# Side-chain replacements in a minibinder

The target is 2,3,4,5-tetrahydropyridine-2,6-dicarboxylate N-succinyltransferase from Pseudomonadota.

Target sequence: MACWRPLQANPTIIEDNCFIGARSEIVEGVIVEEGSVISMGVYIGQSTKIYDRETGEVHYGRVPAGSVVVSGNLPSKDGSYSLYCAVIVKKVDAKTLGKTGINELLRTIE

Starting binder: DRFVIYGSTVRAFNVNSKKYGLINALVFKRDGKWVVAYRSFDGSVVRMEPLSSDSMDEAEEEAKRIVRERLDQ

Computed backbone of the complex, before any changes:
């Protein structure tokens, strides 16, 4: 007879060449794949909706490689409130990101 | 410069360095001890320092002081 097991804690993984902006928090179990840029004040937990505005895809627990992410919110179905989410606003090639490229990229997200 | 972190949330802060550009600093607990890992985007600075603080908030403030001290030298 198989015993129930508690949920295992997954590690937080920050892959190569990621930038994580000030006041952002990456909660235990989240993976930020290589070359991603997380803007200021973004919270990503395992239940945080990560909405890709170009494709309409939704991710949980994983920021796909090369994602540029800002904080955002999505309205409820009836519009009576909005819920926090992280929004992928574009994808970038990690090789095109440099010191100047990161500063410029952050200025142009807004 | 991959990080695999068990049992801790990761909190970020940034420091602007004229010499090294924007520095990305990550504060987290590793093996019961708070640490700060910080790096420039181009990889010319990649360091990790232990912290003496006992909480995330204290560790973040200690980390900011340490990173500024290290990069001013």
């Amino acid at each position: 007879m198989a015993c129930w097991r508690p949920l295992q804690a997954n590690p937080t993984i920050i892959e190569d060449n990621c930038f994580i902006g000030a006041r952002s928090e990456i909660v235990e179990g989240v993976i930020v794949e290589e070359g991603s840029v997380i803007s200021m004040g973004v919270y990503i937990g395992q239940s945080t909706k990560i909405y890709d505005r170009e494709t309409g895809e939704v991710h949980y627990g994983r920021v796909p490689a090369g994602s540029v992410v800002v904080s955002g919110n999505l309205p409820s179905k009836d519009g009576s409130y909005s819920l926090y989410c992280a929004v992928i606003v574009k994808k970038v090639d990690a090789k095109t990101l440099g010191k100047t490229g990161i500063n410029e990229l952050l200025r142009t997200i807004e | 410069d991959r990080f695999v972190i068990y049992g801790s949330t990761v909190r970020a802060f940034n420091v602007n360095s004229k010499k090294y550009g924007l520095i990305n600093a990550l504060v987290f607990k590793r093996d019961g001890k708070w640490v700060v890992a910080y790096r420039s985007f181009d990889g010319s600075v990649v360091r990790m320092e232990p912290l003496s603080s006992d909480s995330m908030d204290e560790a973040e403030e200690e980390a900011k002081r340490i990173v500024r001290e290290r990069l001013d030298q």

None of these binders has been made or assayed; all structures and outcomes are computed.

## Arg11→Phe

Replacing Arg11 with Phe in the binder's second strand lowers predicted affinity. Both side chains lie against target Glu25, but only arginine forms a salt bridge with it, and binder Thr9 also loses its contact with that glutamate. The missing charge pair probably explains the decline, and Arg11 stays.

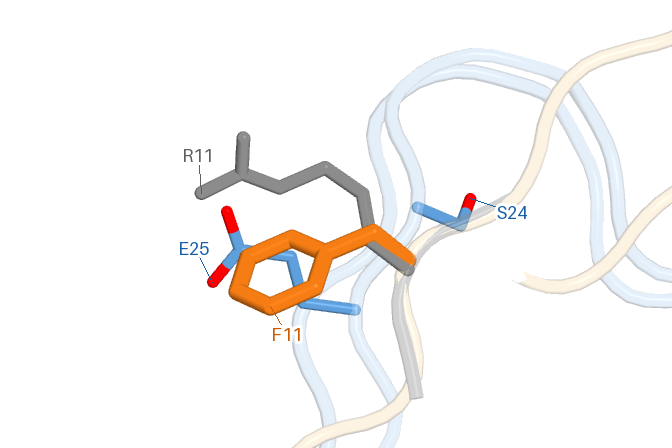
Arg11→Phe beside target Ser24 and Glu25, with the old side chain gray, the new one orange and target residues blue. Here and below, any dashes link polar atoms that lie close in one sampled model; the description keeps to bonds found in a majority of the models.

## Phe13→Leu

Phe13→Leu, on the same strand, leaves predicted affinity about level. Either side chain only grazes target Ala22, so there seems little to gain or lose. The starting design stands.

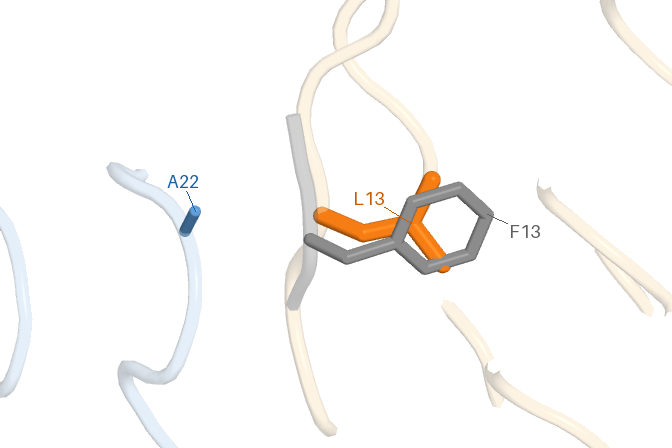
Phe13→Leu near target Ala22.

## Tyr6→Phe, Ala12→Ser and Lys19→Glu

This candidate is predicted to bind far more weakly and is dropped. Binder Phe6 keeps the contact with target Pro11, and position 19 has no stable target partner before or after. Binder Ser12 preserves alanine's contacts and adds hydrogen bonds to the backbone of target Gly21 and Ser24. The contacts do not explain the loss.

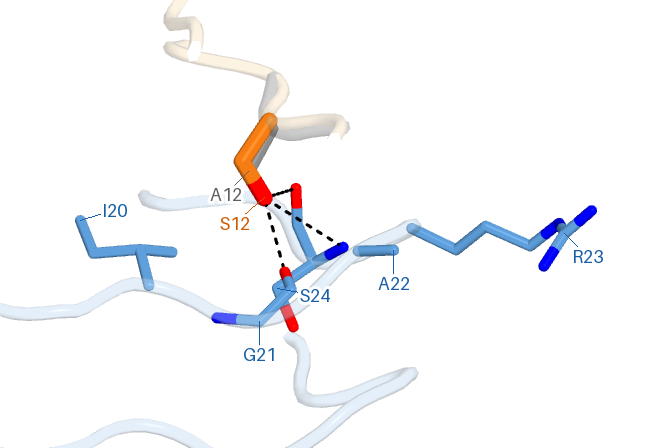
Ala12→Ser beside target residues Ile20 through Ser24.

## Asn14→Thr, Leu22→Ala, Leu26→Arg and Phe41→Tyr

With these replacements, predicted affinity falls sharply. The candidate has no reliable bound position and is discarded. In the starting design, binder Asn14 hydrogen-bonds to the backbone of target Ile20 and Ala22, Leu22 covers target Phe19, and Leu26 meets target Ile14 and Ile20. Shorter side chains and a charge on this hydrophobic patch could all contribute.

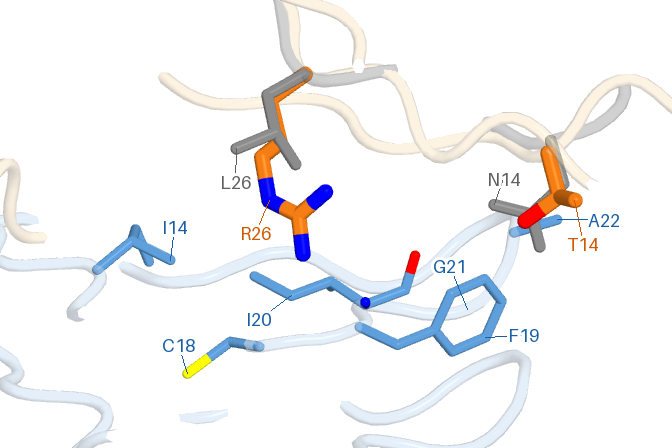
Leu26→Arg and Asn14→Thr, overlaid on the earlier pose, near target Ile14, Phe19, Ile20 and Ala22.

## Val4→His, Arg11→Val, Ala12→Glu and Arg39→Pro

Much weaker binding is predicted for this set, which is not kept. The model cannot place it with confidence. It gives up the salt bridge to target Glu25, puts a charge where binder Ala12 meets target Ile20, and puts a polar ring where Val4 meets target Pro11 and Ile13. Proline may also distort the binder's fourth strand.

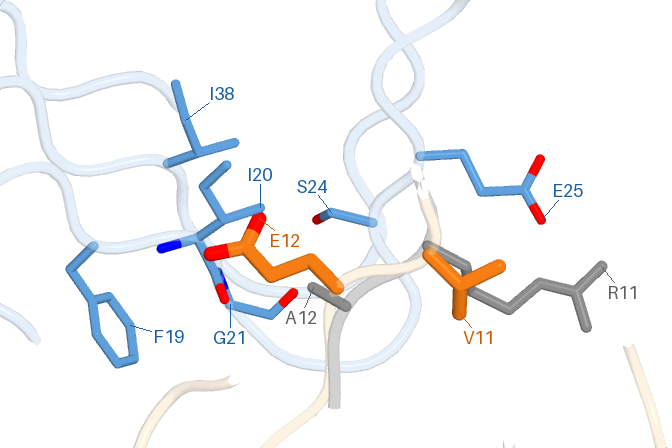
Ala12→Glu and Arg11→Val, overlaid on the earlier pose, near target Ile20, Ser24 and Glu25.

## Asp1→Pro, Arg2→Asp, Phe3→Tyr and Ser8→Ala

Predicted affinity falls with this combination, so the starting design remains the best design so far. Binder Pro1 gains contact with target Ile13 and Glu15, Tyr3 retains target Ile14, and the Ala8 backbone hydrogen-bonds to target Thr12. However, binder Asp2 brings a negative charge near target Asp16, and Gly7 loses its hydrogen bond to target Glu28. These costs may outweigh the gains.

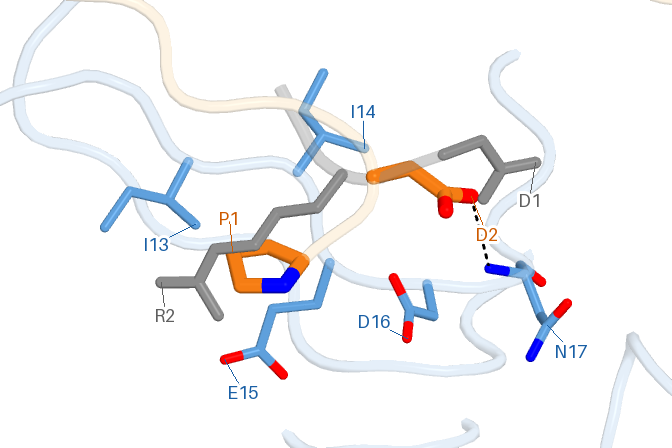
Arg2→Asp and Asp1→Pro beside target residues Ile13 through Asn17.

## Phe41→Val

With Phe41→Val in a loop, the binder is predicted to bind more tightly. Phenylalanine rests on target Leu97, Gly98 and Ile102; valine gives up Leu97, keeps the others and adds target Phe19 and Lys99. The compact hydrophobic side chain apparently fits better between Phe19 and the target helix. Val41 is carried forward.

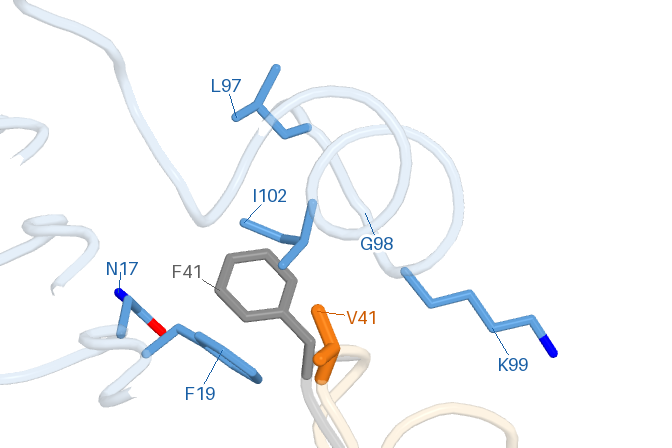
Phe41→Val among target Phe19, Leu97, Gly98, Lys99 and Ile102.

## Ile5→His

Ile5→His, in the first strand, causes a large fall in predicted affinity. Histidine keeps the backbone pairing with target Thr12 and adds packing there, but its neighbors suffer: binder Asp1 loses a hydrogen bond to target Asn17, while Phe3 and Val4 lose their packing against target Ile14 and Ile13, respectively. Isoleucine favors strands and may hold this segment in place. It stays.

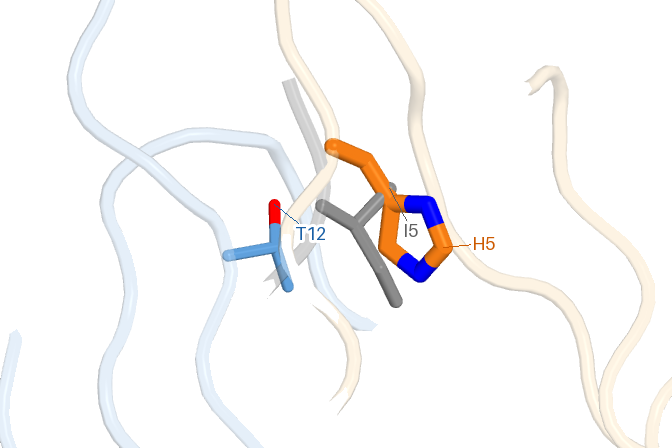
Ile5→His beside target Thr12.

## Arg2→Phe, Arg11→Asn and Phe13→Tyr

Together these replacements greatly weaken predicted binding, and none is kept. Binder Phe2 gains packing with target Ile13 and Glu15, while binder Tyr13 contacts target Arg23 and binder Glu60 forms a salt bridge with it. Yet the salt bridge to target Glu25 disappears, as does the packing of binder Phe3 and Val4 against target Ile14 and Ile13. The new contacts apparently cannot compensate.

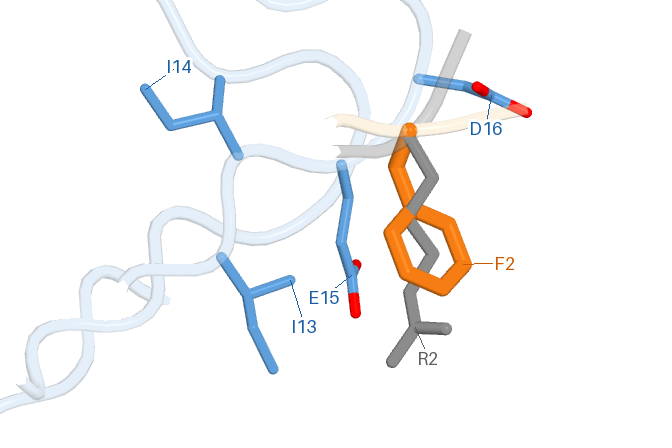
Arg2→Phe beside target residues Ile13 through Asp16.

## Arg2→Phe, Val4→Ile, Ser8→Tyr and Arg11→Thr

Predicted affinity drops steeply for this candidate, which yields no dependable complex and is set aside. Binder Thr11 cannot form a salt bridge with target Glu25, and extra bulk at positions 4 and 8 might crowd the target around Thr12. Their effects cannot be separated.

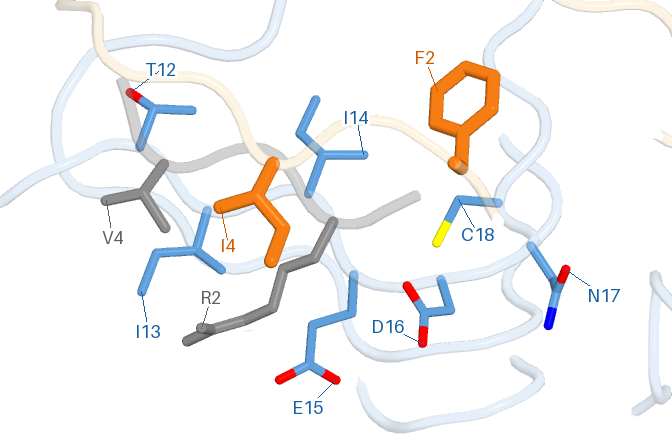
Arg2→Phe and Val4→Ile, overlaid on the earlier pose, beside target residues Thr12 through Cys18.

## Val4→Ala, Arg39→Asp and Glu60→Arg

The binder is predicted to bind far more weakly with these replacements, and its placement becomes uncertain. Alanine would cover less of target Pro11 and Ile13 than valine does. The charge reversals affect residues with little or no target contact and might act through the binder's fold. The Val41 design remains the best design so far.

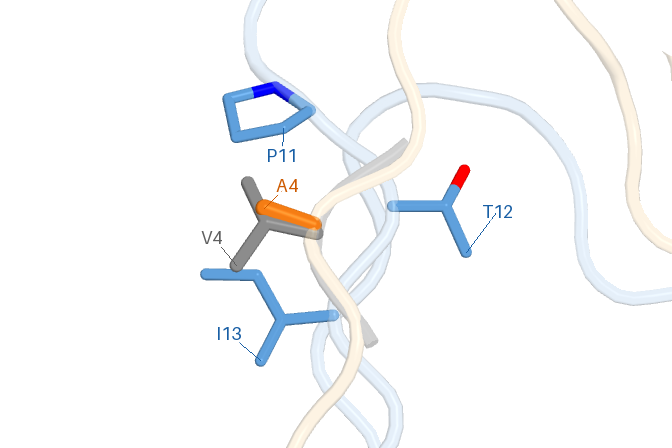
Val4→Ala near target Pro11, Thr12 and Ile13.

## Phe3→Tyr, Thr9→Ser, Asn16→Glu and Val45→Leu

Predicted affinity rises, and all four replacements are carried forward. In a binder loop, Ser9 keeps threonine's packing with target Glu25 and Val27 and adds a hydrogen bond to Glu25. Binder position 16, previously without a stable partner, now forms a salt bridge with target Lys99. Binder Tyr3 preserves the contacts with target Ile14, and Leu45 makes no lasting contact. The new polar interactions are plausible causes, though neither is tested alone.

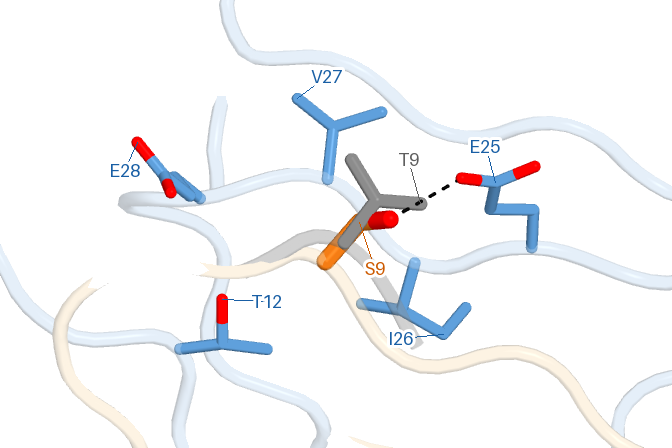
Thr9→Ser near target Glu25 and Val27.

## Asp1→Ser

Asp1→Ser, at the binder's amino terminus, makes little difference to predicted affinity and is not adopted. Serine removes a negative side chain near target Asp16 but only brushes that region. Repulsion at a presumably mobile chain end may cost little.

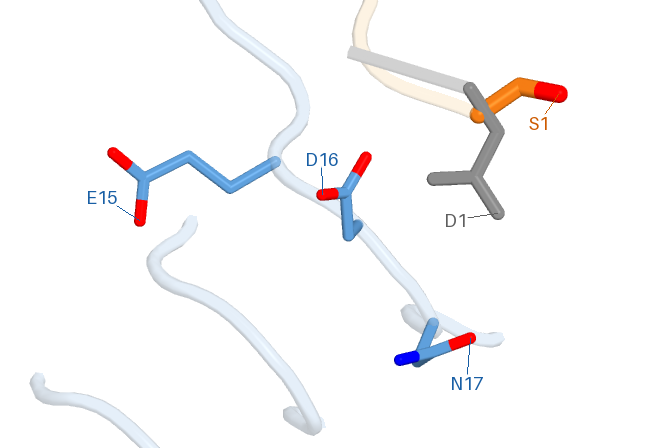
Asp1→Ser near target Glu15, Asp16 and Asn17.

## Asp1→Ser, Ser52→Lys and Ile66→Val

This candidate is predicted to bind about as tightly as the best design so far, which is retained. The binder's Ser1 backbone hydrogen-bonds to target Asp16, without evident net benefit. Binder positions 52, in a loop, and 66, in the helix, have no lasting target contact in either form.

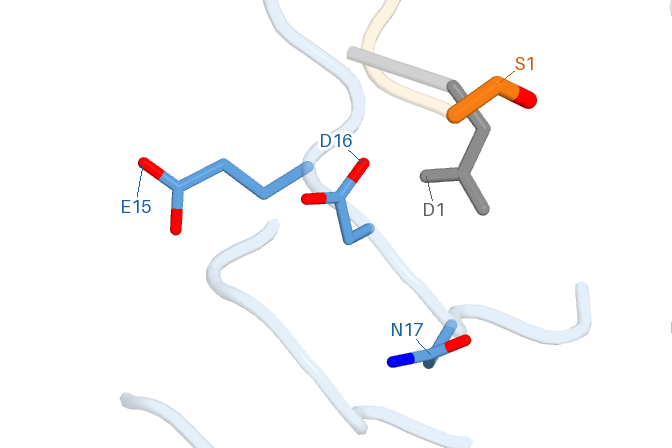
Asp1→Ser beside target residues Glu15 through Asn17.

## Arg39→Glu, Met48→Glu and Ala63→Gly

Tighter binding is predicted for this combination, which becomes the best design so far. The contacts do not account for the gain. Binder Arg39 only skims target Asn17 and Cys18, none of the new residues holds a target contact, and binder Ser9 loses its hydrogen bond to target Glu25. An effect of overall charge or binder shape is possible.

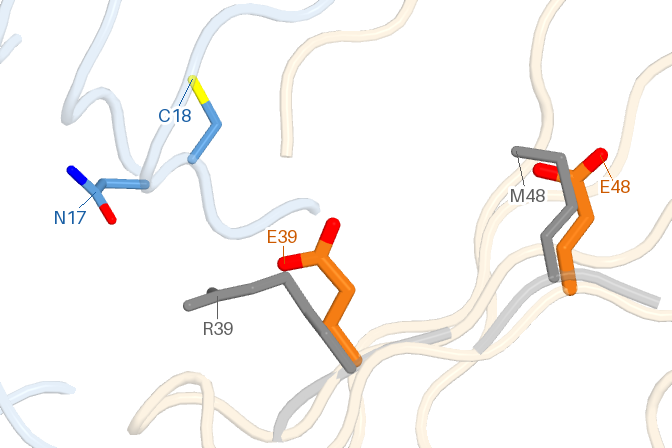
Arg39→Glu and Met48→Glu, with target Asn17 and Cys18.

## Gly7→Ile, Ser8→Leu, Val10→Pro and Asn14→Asp

These replacements sharply reduce predicted affinity; no trustworthy bound arrangement emerges, and they are rejected. Proline lacks an amide hydrogen and could break binder Val10's backbone pairing with target Ile26. Aspartate cannot donate the hydrogen bonds that binder Asn14 offers target Ile20 and Ala22. Bulk at positions 7 and 8 might also disturb their backbone hydrogen bonds to target Glu28 and Thr12.

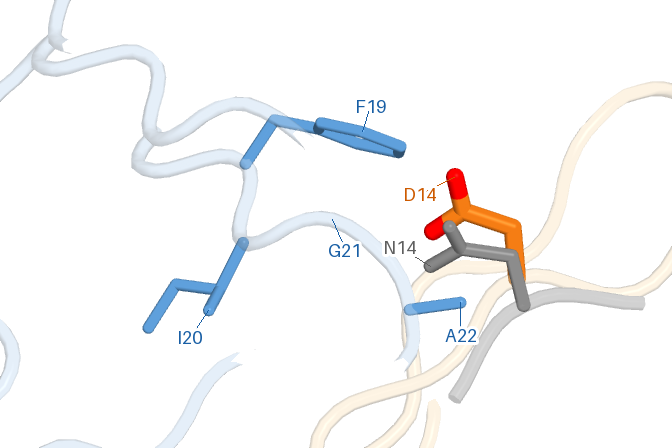
Asn14→Asp, overlaid on the earlier pose, beside target residues Phe19 through Ala22.

## The resulting design

The best design overall carries Phe3→Tyr, Thr9→Ser, Asn16→Glu, Arg39→Glu, Phe41→Val, Val45→Leu, Met48→Glu and Ala63→Gly. It is predicted to bind far more tightly than the starting design, with a confidently modelled interface.

Final binder: DRYVIYGSSVRAFNVESKKYGLINALVFKRDGKWVVAYESVDGSLVREEPLSSDSMDEAEEEGKRIVRERLDQ

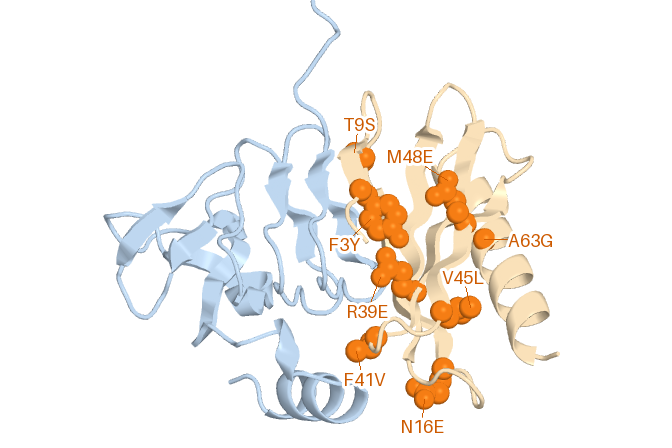
The final complex, with the target pale blue, the binder pale orange and the changed side chains as orange spheres.

## What this target wants from a binder

The predictions favor backbone pairing: binder positions 3 and 5 with target Ile14 and Thr12, and positions 10 and 12 with target Ile26, Arg23 and Ser24. In the binder, they favor an aromatic ring at 3, branched hydrophobic residues at 4, 5 and 10, and alanine at 12. Leucines at 22 and 26 cover target Phe19, Ile14 and Ile20, while asparagines at 14 and 24 hydrogen-bond to the target backbone.

Single replacements give the clearest evidence, supporting isoleucine at binder position 5, arginine at 11 opposite target Glu25, and compact valine at 41. Serine at 9 and glutamates at 16, 39 and 48 are favored only as members of groups.

The predictions argue against removing the charge at 11 or placing histidine at 5. Less directly, they discourage charges on the hydrophobic patch and proline in the strands, and they suggest that added contacts seldom repay disturbing the established ones.